# Antibody Fv against a bacterial four helix bundle protein

Target, four helix bundle protein from Bacteria: MKIQSYKDLIVWQKSMRLVTAVFELTSRFPQSELYGITSQMRRAAVSVPSNIAEASGRRSAKEYRQFYAISYGSVLELETQLLISQKLNFGDIHKYKDIYSLLIEVSKMLHVMTFDLRNKGLTTKHYDLSPKI

Starting binder, an antibody Fv whose residues carry the prefix H: or L: and are numbered sequentially along each chain: VH: DVQLQESGPSLVKPSQTLSLTCSVTGDSVESDLWSWIRKFPGNRLEYMGFVAGYDSIKYNPSLKSRISITRDTSKNQYYLDLNSVTTEDTATYYCANTADGYWGQGTLVTVSA VL: DIVLTQSPATLSVTPGNSVSLSCRASQSVGDSLHWYQQKSHESPRLLIKYASELVSGIPSRFSGSGSGTDFTLSINSVETEDFGMYFCQQTMRFPVTFGGGTKLEIK

The predicted pose of the binder on its target:
């Protein structure tokens, strides 16, 4: 019997890289924001892969989609916080590029997983998502 | 690897709009950070602005009322429009992904009557 | 805007000698300072990023140091191919700004 892990999911792998990029960006934010937007952005970023992993532990398709929806919500929260931090001119301008790239890719994958399972080109392994759940 | 190439007119009359195209290969203009930079006679460099993911756009305040940066993801191109040019806008214009150090070859644009 | 002041404006050197180029920021940029070389008729070439990170493919005779407001580009044993313009760039605050440049020329 072969058991595949959520760690084989491309969306999880890219969301882990997104976490790293967010921590690198926010490390250059003003110290006064350590417990403000820095903390909020890091929490939202960590929530993305955490909820992808949580979905893999669920047996029903409804619960599976619920955790992908929570992950997708964390992506939207992080997107808003990223735009806020850029408007406030926080951090190194070049460090935003890695986050933009990863966030767009992860957002597209999670959108499919949350709202349109019939287009599930994002799943690669043993968590076969039926088209209609 | 990523390559950028500027194209557009080399001569523009005062009060007209300078319009340039950057053609990109090896990366997508949708998600990265894509900028325009110019070098004046005398070697002064000016960062003009960028377009990035989520339609994040920033313009140098010195140009904010005259500059527009847009993109077309289907052609993988991004564009510079600089309105109401004067002879002071004569410069070599570069498109660039400066985060990774990729620059076009540069195009000299002369503004004269 | 953060002003980057480069000194000297021109530096004349005999090949084989070592040089240092200075960049001073009008306010702290942390380590968000980068160094470019631009030879005649060429695009800028990134040498050093984040004050001291040597870019892949750049000769090890180039090095960078500093943080905050004072930064140095060092060239150990200058070679004839090193002559040209050198610019610093900061990315800590928009707008991104460049220094006025140091021209490295043969003595």
């Amino acid at each position: 019997m072969k058991i595949q892990s959520y760690k084989d999911l491309i969306v999880w792998q890219k969301s882990m890289r997104l976490v790293t990029a967010v921590f690198e960006l926010t490390s250059r934010f003003p110290q006064s924001e350590l417990y403000g937007i820095t903390s909020q952005m890091r929490r939202a970023a960590v929530s993305v892969p955490s909820n992808i992993a949580e979905a893999s532990g669920r047996r029903s398709a409804k619960e599976y989609r619920q955790f992908y929806a929570i992950s997708y919500g964390s992506v939207l929260e992080l997107e808003t916080q990223l735009l806020i931090s850029q408007k406030l001119n926080f951090g190194d301008i070049h460090k935003y590029k890695d986050i933009y790239s990863l966030l767009i890719e992860v957002s597209k994958m999670l959108h499919v997983m949350t709202f349109d399972l019939r287009n599930k080109g994002l799943t690669t392994k043993h968590y076969d998502l039926s088209p209609k759940i | 690897d990523v390559q950028l190439q500027e194209s557009g007119p080399s001569l523009v009359k005062p009060s007209q709009t300078l319009s340039l195209t950057c053609s990109v290969t090896g990366d997508s203009v949708e998600s990265d950070l894509w900028s325009w930079i110019r070098k004046f006679p005398g070697n002064r460099l000016e960062y003009m602005g960028f377009v990035a993911g989520y339609d994040s756009i920033k313009y140098n305040p010195s140009l904010k009322s005259r500059i527009s940066i847009t993109r077309d993801t289907s052609k993988n191109q991004y564009y510079l429009d600089l309105n109401s040019v004067t002879t002071e806008d004569t410069a070599t214009y570069y498109c660039a992904n400066t985060a990774d150090g990729y620059w076009g070859q540069g195009t000299l644009v002369t503004v004269s009557a | 805007d953060i002003v980057l002041t480069q000194s000297p404006a021109t530096l004349s050197v005999t090949p084989g000698n070592s040089v240092s180029l200075s960049c001073r920021a009008s306010q702290s940029v942390g380590d968000s300072l980068h160094w470019y070389q631009q030879k005649s008729h060429e695009s800028p070439r990134l040498l050093i990023k984040y004050a001291s990170e040597l870019v892949s493919g750049i000769p090890s005779r180039f090095s960078g140091s500093g943080s905050g407001t004072d930064f140095t580009l060092s060239i150990n044993s200058v070679e004839t191919e090193d002559f040209g313009m050198y610019f610093c760039q900061q990315t800590m605050r928009f707008p991104v700004t460049f220094g006025g440049g140091t021209k490295l020329e043969i003595k």

Structures and binding outcomes on this page are all computed, not measured, so read every effect as a prediction.

## CDR-H2 and the helix around I93 and Y100

The first mutant carries three heavy-chain substitutions: L to M at position H:33, F to W at position H:50 and Y to L at position H:54. In the starting design, H:L33 packs on the target's I93, and H:F50 only grazes target Q86 and I93. H:Y54 is busier, packing on target E79, Y100, L103 and I104 and hydrogen-bonding to the backbone of L103 and I104. The triple mutant is predicted to associate with the target more readily than the starting design, so it becomes the template. H:M33 stays on I93, H:W50 now packs firmly on Q86 and I93, and H:L54 keeps E79, Y100 and L103 but gives up its hydrogen bonds. The larger aromatic ring at H:50 may cover I93 better, though the three shares can't be separated.

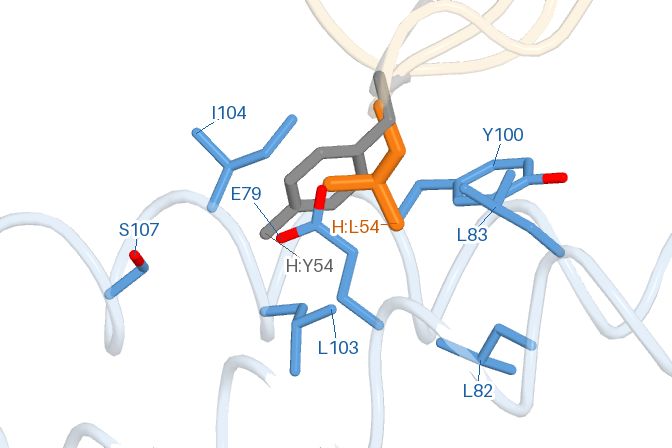
Close-up of Y to L at position H:54, with the old side chain in gray, the new one in orange and target residues including E79, Y100, L103 and I104 in blue. Throughout, dashed lines are the polar contacts of just the one model drawn; the text counts only contacts that most of the models share.

The next mutant combines W to F at position H:50, A to L at position H:52 and G to Y at position L:30. H:W50 packs on target Q86 and I93, H:A52 packs on target Y100, and L:G30, in CDR-L1, has no steady contact. Here's what the trio does to this binder, as modelled: it raises affinity, and all three substitutions pass into the template. H:F50, the starting residue restored, still packs on I93. H:L52 reaches target Y96, K97 and Y100, while L:Y30 packs on target R28. H:L54 loses its packing in this model, so the gain probably comes from the added side-chain surface at H:52, L:30 or both.

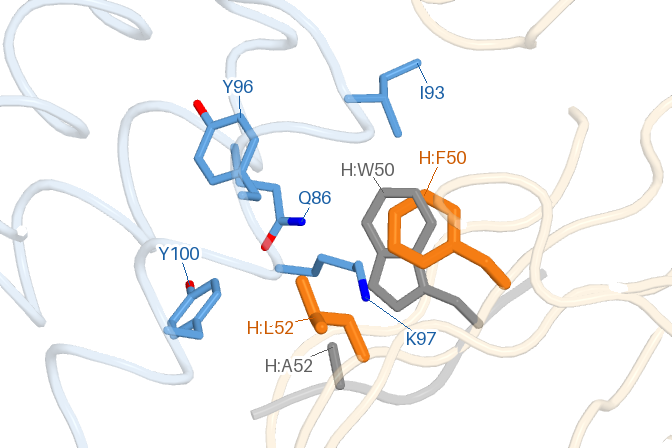
Close-up of A to L at position H:52 and W to F at position H:50, with target residues Q86, I93, Y96, K97 and Y100.

## CDR-L1, CDR-L3 and CDR-H3 around D92 and H94

This mutant has one substitution, S to Y at position L:32 in CDR-L1. L:S32 hydrogen-bonds to D92, in a loop of the target. Our model suggests that the change badly hinders recognition of the target, and the template stays as it is. The mutant can't be placed reliably, so there are no new contacts to read. A likely reason is size: tyrosine is far bulkier than serine.

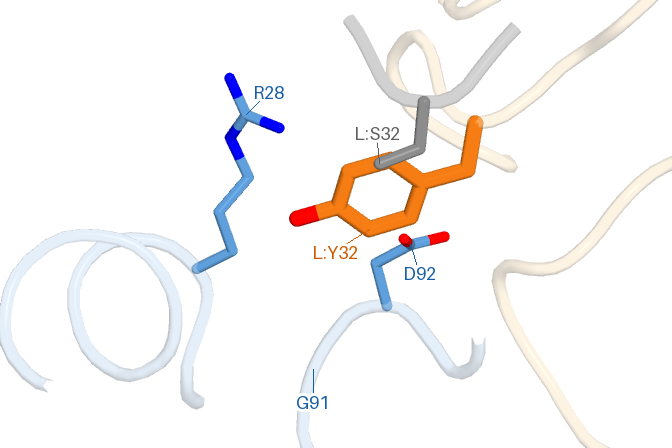
Close-up of S to Y at position L:32, with target residues R28, G91 and D92.

Another triple mutant has S to N at position H:56, A to N at position H:99 and M to E at position L:92. H:S56 hydrogen-bonds to target Q86, H:A99 packs on target H94 and K97, and L:M92 packs on target R28 and G91. Versus the template, this mutant is probably a much weaker binder, and it is dropped. Yet its contacts look rich. H:N56 hydrogen-bonds to Q86 and Y100, H:N99 adds a bond to the backbone of H94, and L:E92 forms a salt bridge with R28. L:E92 also sits near D92, and that like charge may be part of the cost, though the trio doesn't show how much.

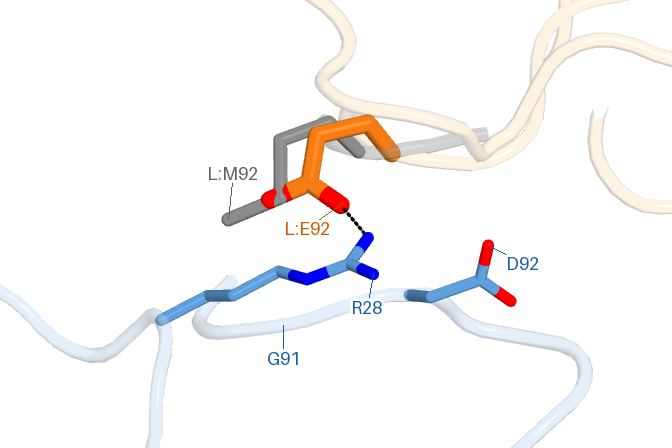
Close-up of M to E at position L:92, with target residues R28, G91 and D92.

The A to N substitution at position H:99 is also modelled alone. H:A99 sits in CDR-H3 and packs on target H94 and K97. By itself the substitution is likely a setback, a smaller one than the trio's, and the template keeps alanine. H:N99 holds both packing contacts and gains the hydrogen bond to the H94 backbone, so the contacts don't explain the loss. One possibility is the cost of burying a polar side chain.

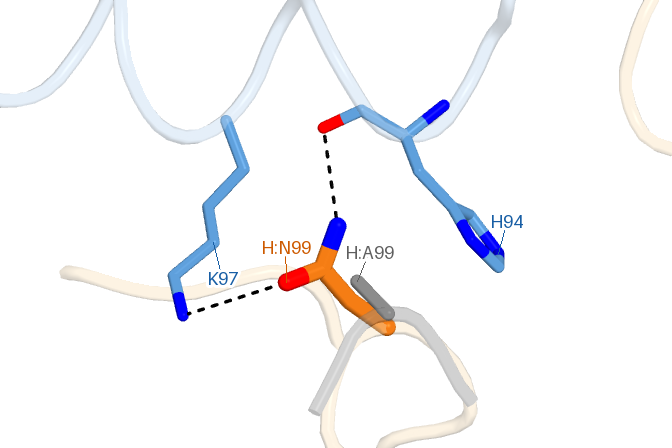
Close-up of A to N at position H:99, with target residues H94 and K97.

## The edge near N89, and the light chain's hold on D92

The next mutant brings together K to R at position H:58, Y to F at position L:30 and R to E at position L:93. H:K58 hydrogen-bonds to the backbone of target Q86, L:Y30 packs on target R28, and L:R93 only brushes target N89 and I93. The mutant is predicted to associate with the target about as readily as the template, which is left unchanged. H:R58 keeps the bond to Q86, L:F30 still packs on R28, and L:E93 touches as lightly as the arginine did. The first two swaps preserve charge or aromaticity, which probably explains the small effect.

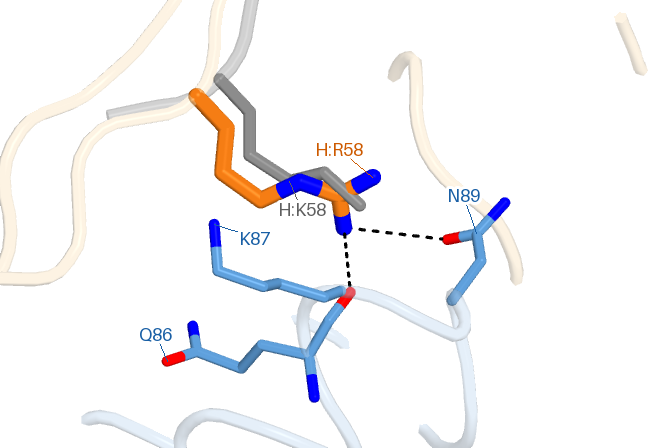
Close-up of K to R at position H:58, with target residues Q86, K87 and N89.

In this mutant, S to A at position L:32 removes the hydroxyl that hydrogen-bonds to target D92. Here's what it does to this binder, by prediction: it lowers affinity, and the template keeps serine. L:A32 has only a faint touch on D92. Alanine is small enough to fit but can't make a side-chain hydrogen bond, so the lost bond is the likely reason.

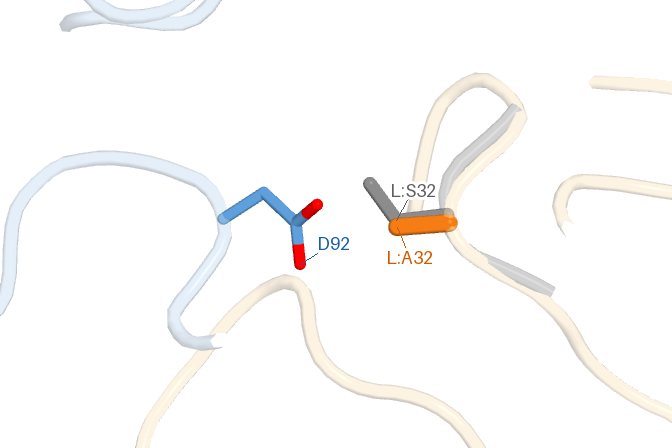
Close-up of S to A at position L:32, with target residue D92.

Position L:50, in CDR-L2, is changed from Y to L. L:Y50 hydrogen-bonds to target D92 and packs on D92 and K95. Our model suggests that the leucine hinders recognition of the target, so the template keeps tyrosine. L:L50 scarcely reaches either residue. H:L54 regains packing on target E79, Y100 and I104 in this model, but that evidently doesn't compensate. Leucine has neither the hydroxyl nor the aromatic ring, and their loss probably accounts for the drop.

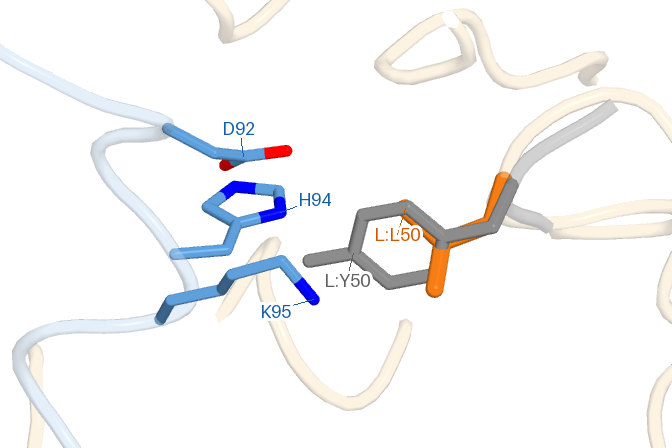
Close-up of Y to L at position L:50, with target residues D92, H94 and K95.

A light-chain triple mutant carries Y to F at position L:30, F to R at position L:94 and V to L at position L:96. L:Y30 packs on target R28. L:F94 packs on target I93, and its backbone hydrogen-bonds to N89. L:V96 barely meets I93. Versus the template, this mutant is probably an equally good binder, and nothing is carried forward. L:F30 stays on R28, L:R94 keeps the old contacts and adds a side-chain bond to the backbone of Q86, and L:L96 packs on I93. Elsewhere, H:K58 loses its bond to Q86 and H:L52 its packing on Y96, so gains and losses may cancel.

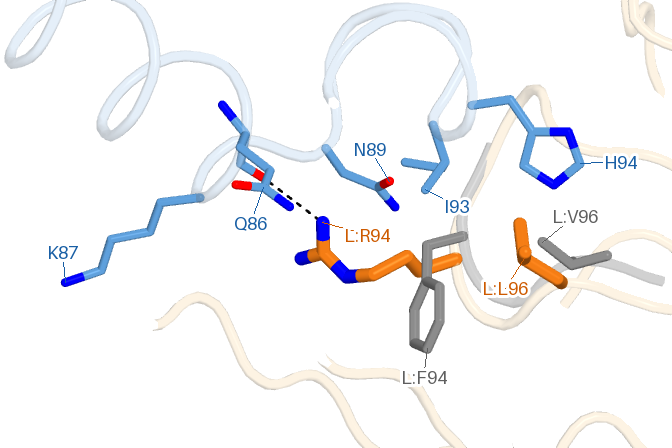
Close-up of F to R at position L:94 and V to L at position L:96, with target residues Q86, K87, N89, I93 and H94.

## R28, D92 and the centre of CDR-L3

This mutant has D to Y at position L:31 in CDR-L1. L:D31 forms a salt bridge with the target's R28. The substitution is likely a major setback, and the template keeps the aspartate. The binder shifts on the target, and L:Y31 ends up against V112 and L117. Tyrosine has no negative charge to pair with R28, which may be why the original placement is lost.

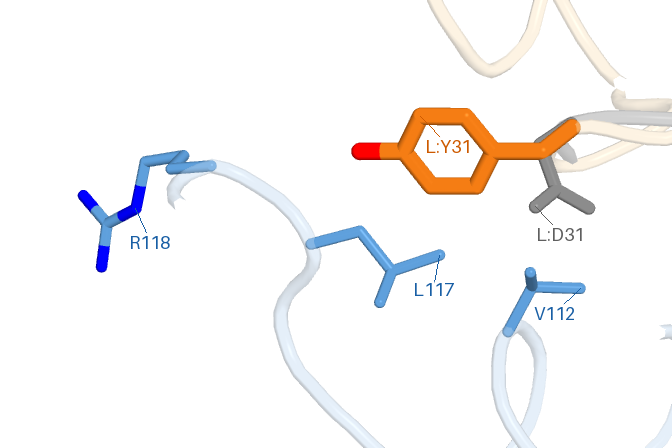
Close-up of D to Y at position L:31, with the old binder laid onto the new pose and target residues V112, L117 and R118.

Position L:32 is modelled once more, now with S to R. The serine's contact is its hydrogen bond to target D92. The arginine mutant is predicted to associate with the target far less readily than the template, which doesn't change. Again the model finds no dependable placement. Arginine's positive charge might have been expected to suit D92, but its bulk probably counts against it, as with tyrosine.

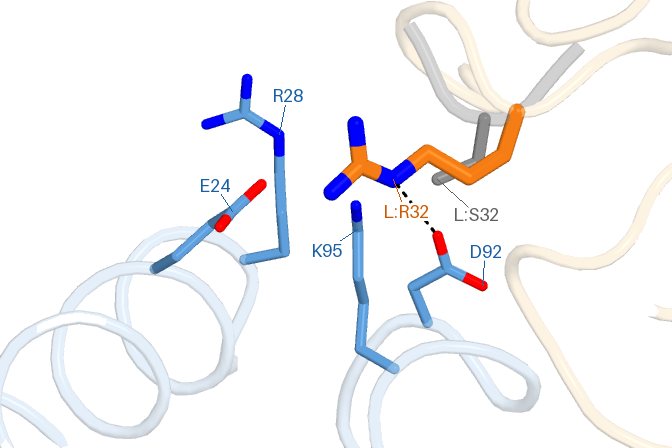
Close-up of S to R at position L:32, with target residues E24, R28, D92 and K95.

On the heavy chain, S to T at position H:56 alters a CDR-H2 residue that hydrogen-bonds to target Q86. Here's what it does to this binder in the model: it keeps affinity about unchanged, and the template keeps serine. H:T56 makes only light touches on L83, Q86 and Y100, without the hydrogen bond. That bond therefore seems to contribute little.

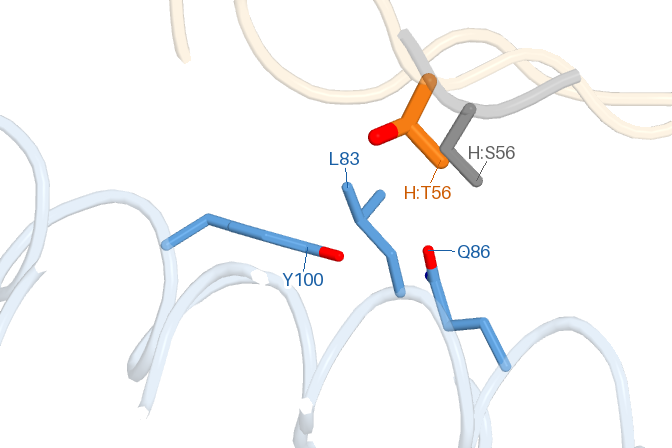
Close-up of S to T at position H:56, with target residues L83, Q86 and Y100.

The next mutant has Q to L at position L:89 in CDR-L3, where the glutamine just grazes target H94. Our model suggests that this hardly affects recognition of the target, and the template stands. L:L89 grazes H94 in the same way. H:L54 regains packing on E79, Y100 and I104, while the L:F94 backbone loses its bond to N89. The position is probably too marginal for its polarity to matter.

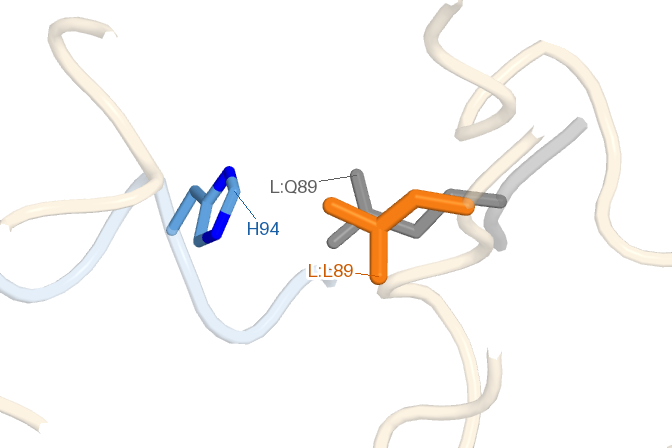
Close-up of Q to L at position L:89, with target residue H94.

Also in CDR-L3, T to D at position L:91 replaces a well-connected residue. L:T91 hydrogen-bonds to target D92, packs on H94 and shares a backbone-to-backbone hydrogen bond with I93. Versus the template, the aspartate mutant is probably a far weaker binder, and it is not kept. The model can't place it with confidence. A negative charge introduced beside D92 would be repelled, which is the likely problem.

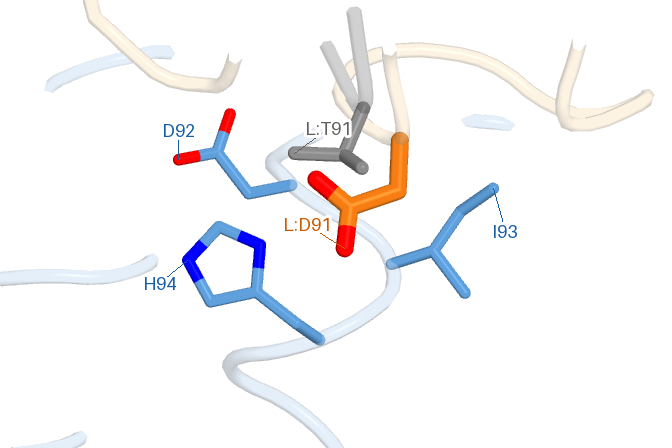
Close-up of T to D at position L:91, with target residues D92, I93 and H94.

## CDR-H2 against Y100, and the K97 side

This mutant has G to S at position H:53, a CDR-H2 residue with no steady target contact. The substitution is likely an improvement, and H:S53 enters the template. The serine packs on the target's Y100. H:L54 also packs on E79, Y100 and I104 again, but it does so in the L:50 and L:89 mutants too, without a gain there. The new contact at H:53 is therefore the likelier reason.

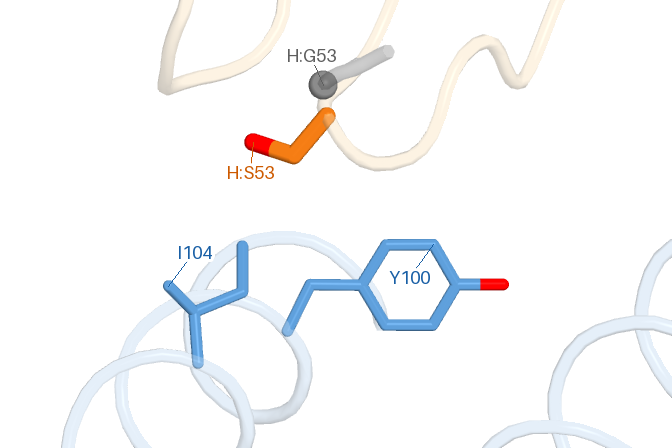
Close-up of G to S at position H:53, with target residues Y100 and I104.

Another triple mutant joins D to E at position H:100, D to W at position L:31 and T to R at position L:91. H:D100 forms a salt bridge with target K97, and L:D31 forms one with R28. L:T91 holds D92, I93 and H94 as before. The mutant is predicted to associate with the target far less readily than the template, so none of it is kept. No reliable placement emerges. Losing the acid that pairs with R28 probably contributes, as with tyrosine at L:31, but the shares of the other two remain unknown.

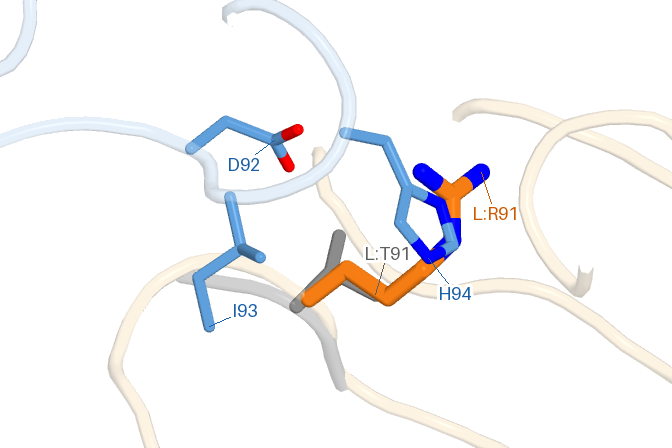
Close-up of T to R at position L:91, with the mutant laid onto the earlier design's pose and target residues D92, I93 and H94.

The next mutant combines L to Y at position H:54, A to L at position H:99 and R to Q at position L:93. H:L54 packs on target E79, Y100 and I104, and H:A99 packs on H94 and K97. L:R93 now packs on N89 and hydrogen-bonds to its backbone. Here's what the trio does to this binder, as computed: it lowers affinity severely, and the template stays. H:Y54 actually gains contacts, with a hydrogen bond to E79 and packing on L83. But H:L99 loses K97, L:Q93 has no steady contact, and L:Y50 lets go of D92. Those losses may outweigh the gain, though the trio can't be untangled.

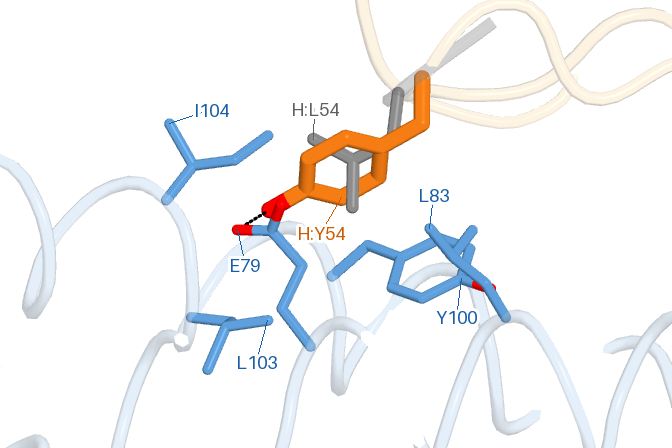
Close-up of L to Y at position H:54, with target residues E79, L83, Y100, L103 and I104.

The best design overall is the template with H:M33, H:L52, H:S53, H:L54 and L:Y30, predicted to bind far better than the starting design: VH: DVQLQESGPSLVKPSQTLSLTCSVTGDSVESDMWSWIRKFPGNRLEYMGFVLSLDSIKYNPSLKSRISITRDTSKNQYYLDLNSVTTEDTATYYCANTADGYWGQGTLVTVSA VL: DIVLTQSPATLSVTPGNSVSLSCRASQSVYDSLHWYQQKSHESPRLLIKYASELVSGIPSRFSGSGSGTDFTLSINSVETEDFGMYFCQQTMRFPVTFGGGTKLEIK

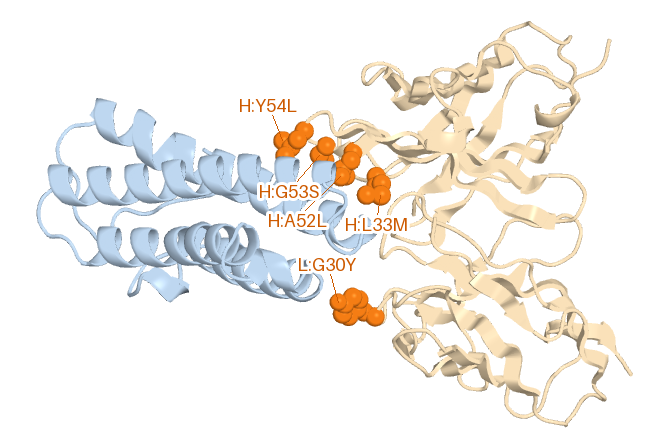
The whole final complex, with the target in pale blue, the binder in pale orange and the side chains that differ from the start as orange spheres.

## What this target wants from a binder

The predictions favor a heavy chain that lays apolar side chains along the helix running from I93 to I104. Methionine at H:33 and an aromatic at H:50 cover I93, leucine at H:52 spans Y96, K97 and Y100, and a small serine at H:53 adds contact with Y100. Only the serine is credited on its own. Leucine at H:54 fits this surface, but it was always exchanged alongside other residues. H:99 is best left as alanine: asparagine fails alone, and leucine fails in company.

The light chain needs matched polarity. L:31 should keep its acid for R28, and an aromatic at L:30 can pack on the same arginine. Around D92, the predictions favor serine at L:32, tyrosine at L:50 and threonine at L:91. Avoid large side chains at L:32 and added negative charge near D92, which is clearly harmful at L:91 and suspect at L:92. H:D32 and H:D100 form salt bridges with K97 and are sensible to keep, though neither is tested alone.

Freedom lies at the margins. H:56 accepts threonine and L:89 accepts leucine, while H:58, L:94 and L:96 tolerate the changes tried within neutral combinations. Extra contacts alone are a poor guide here, since H:99 gains a hydrogen bond and still loses predicted affinity.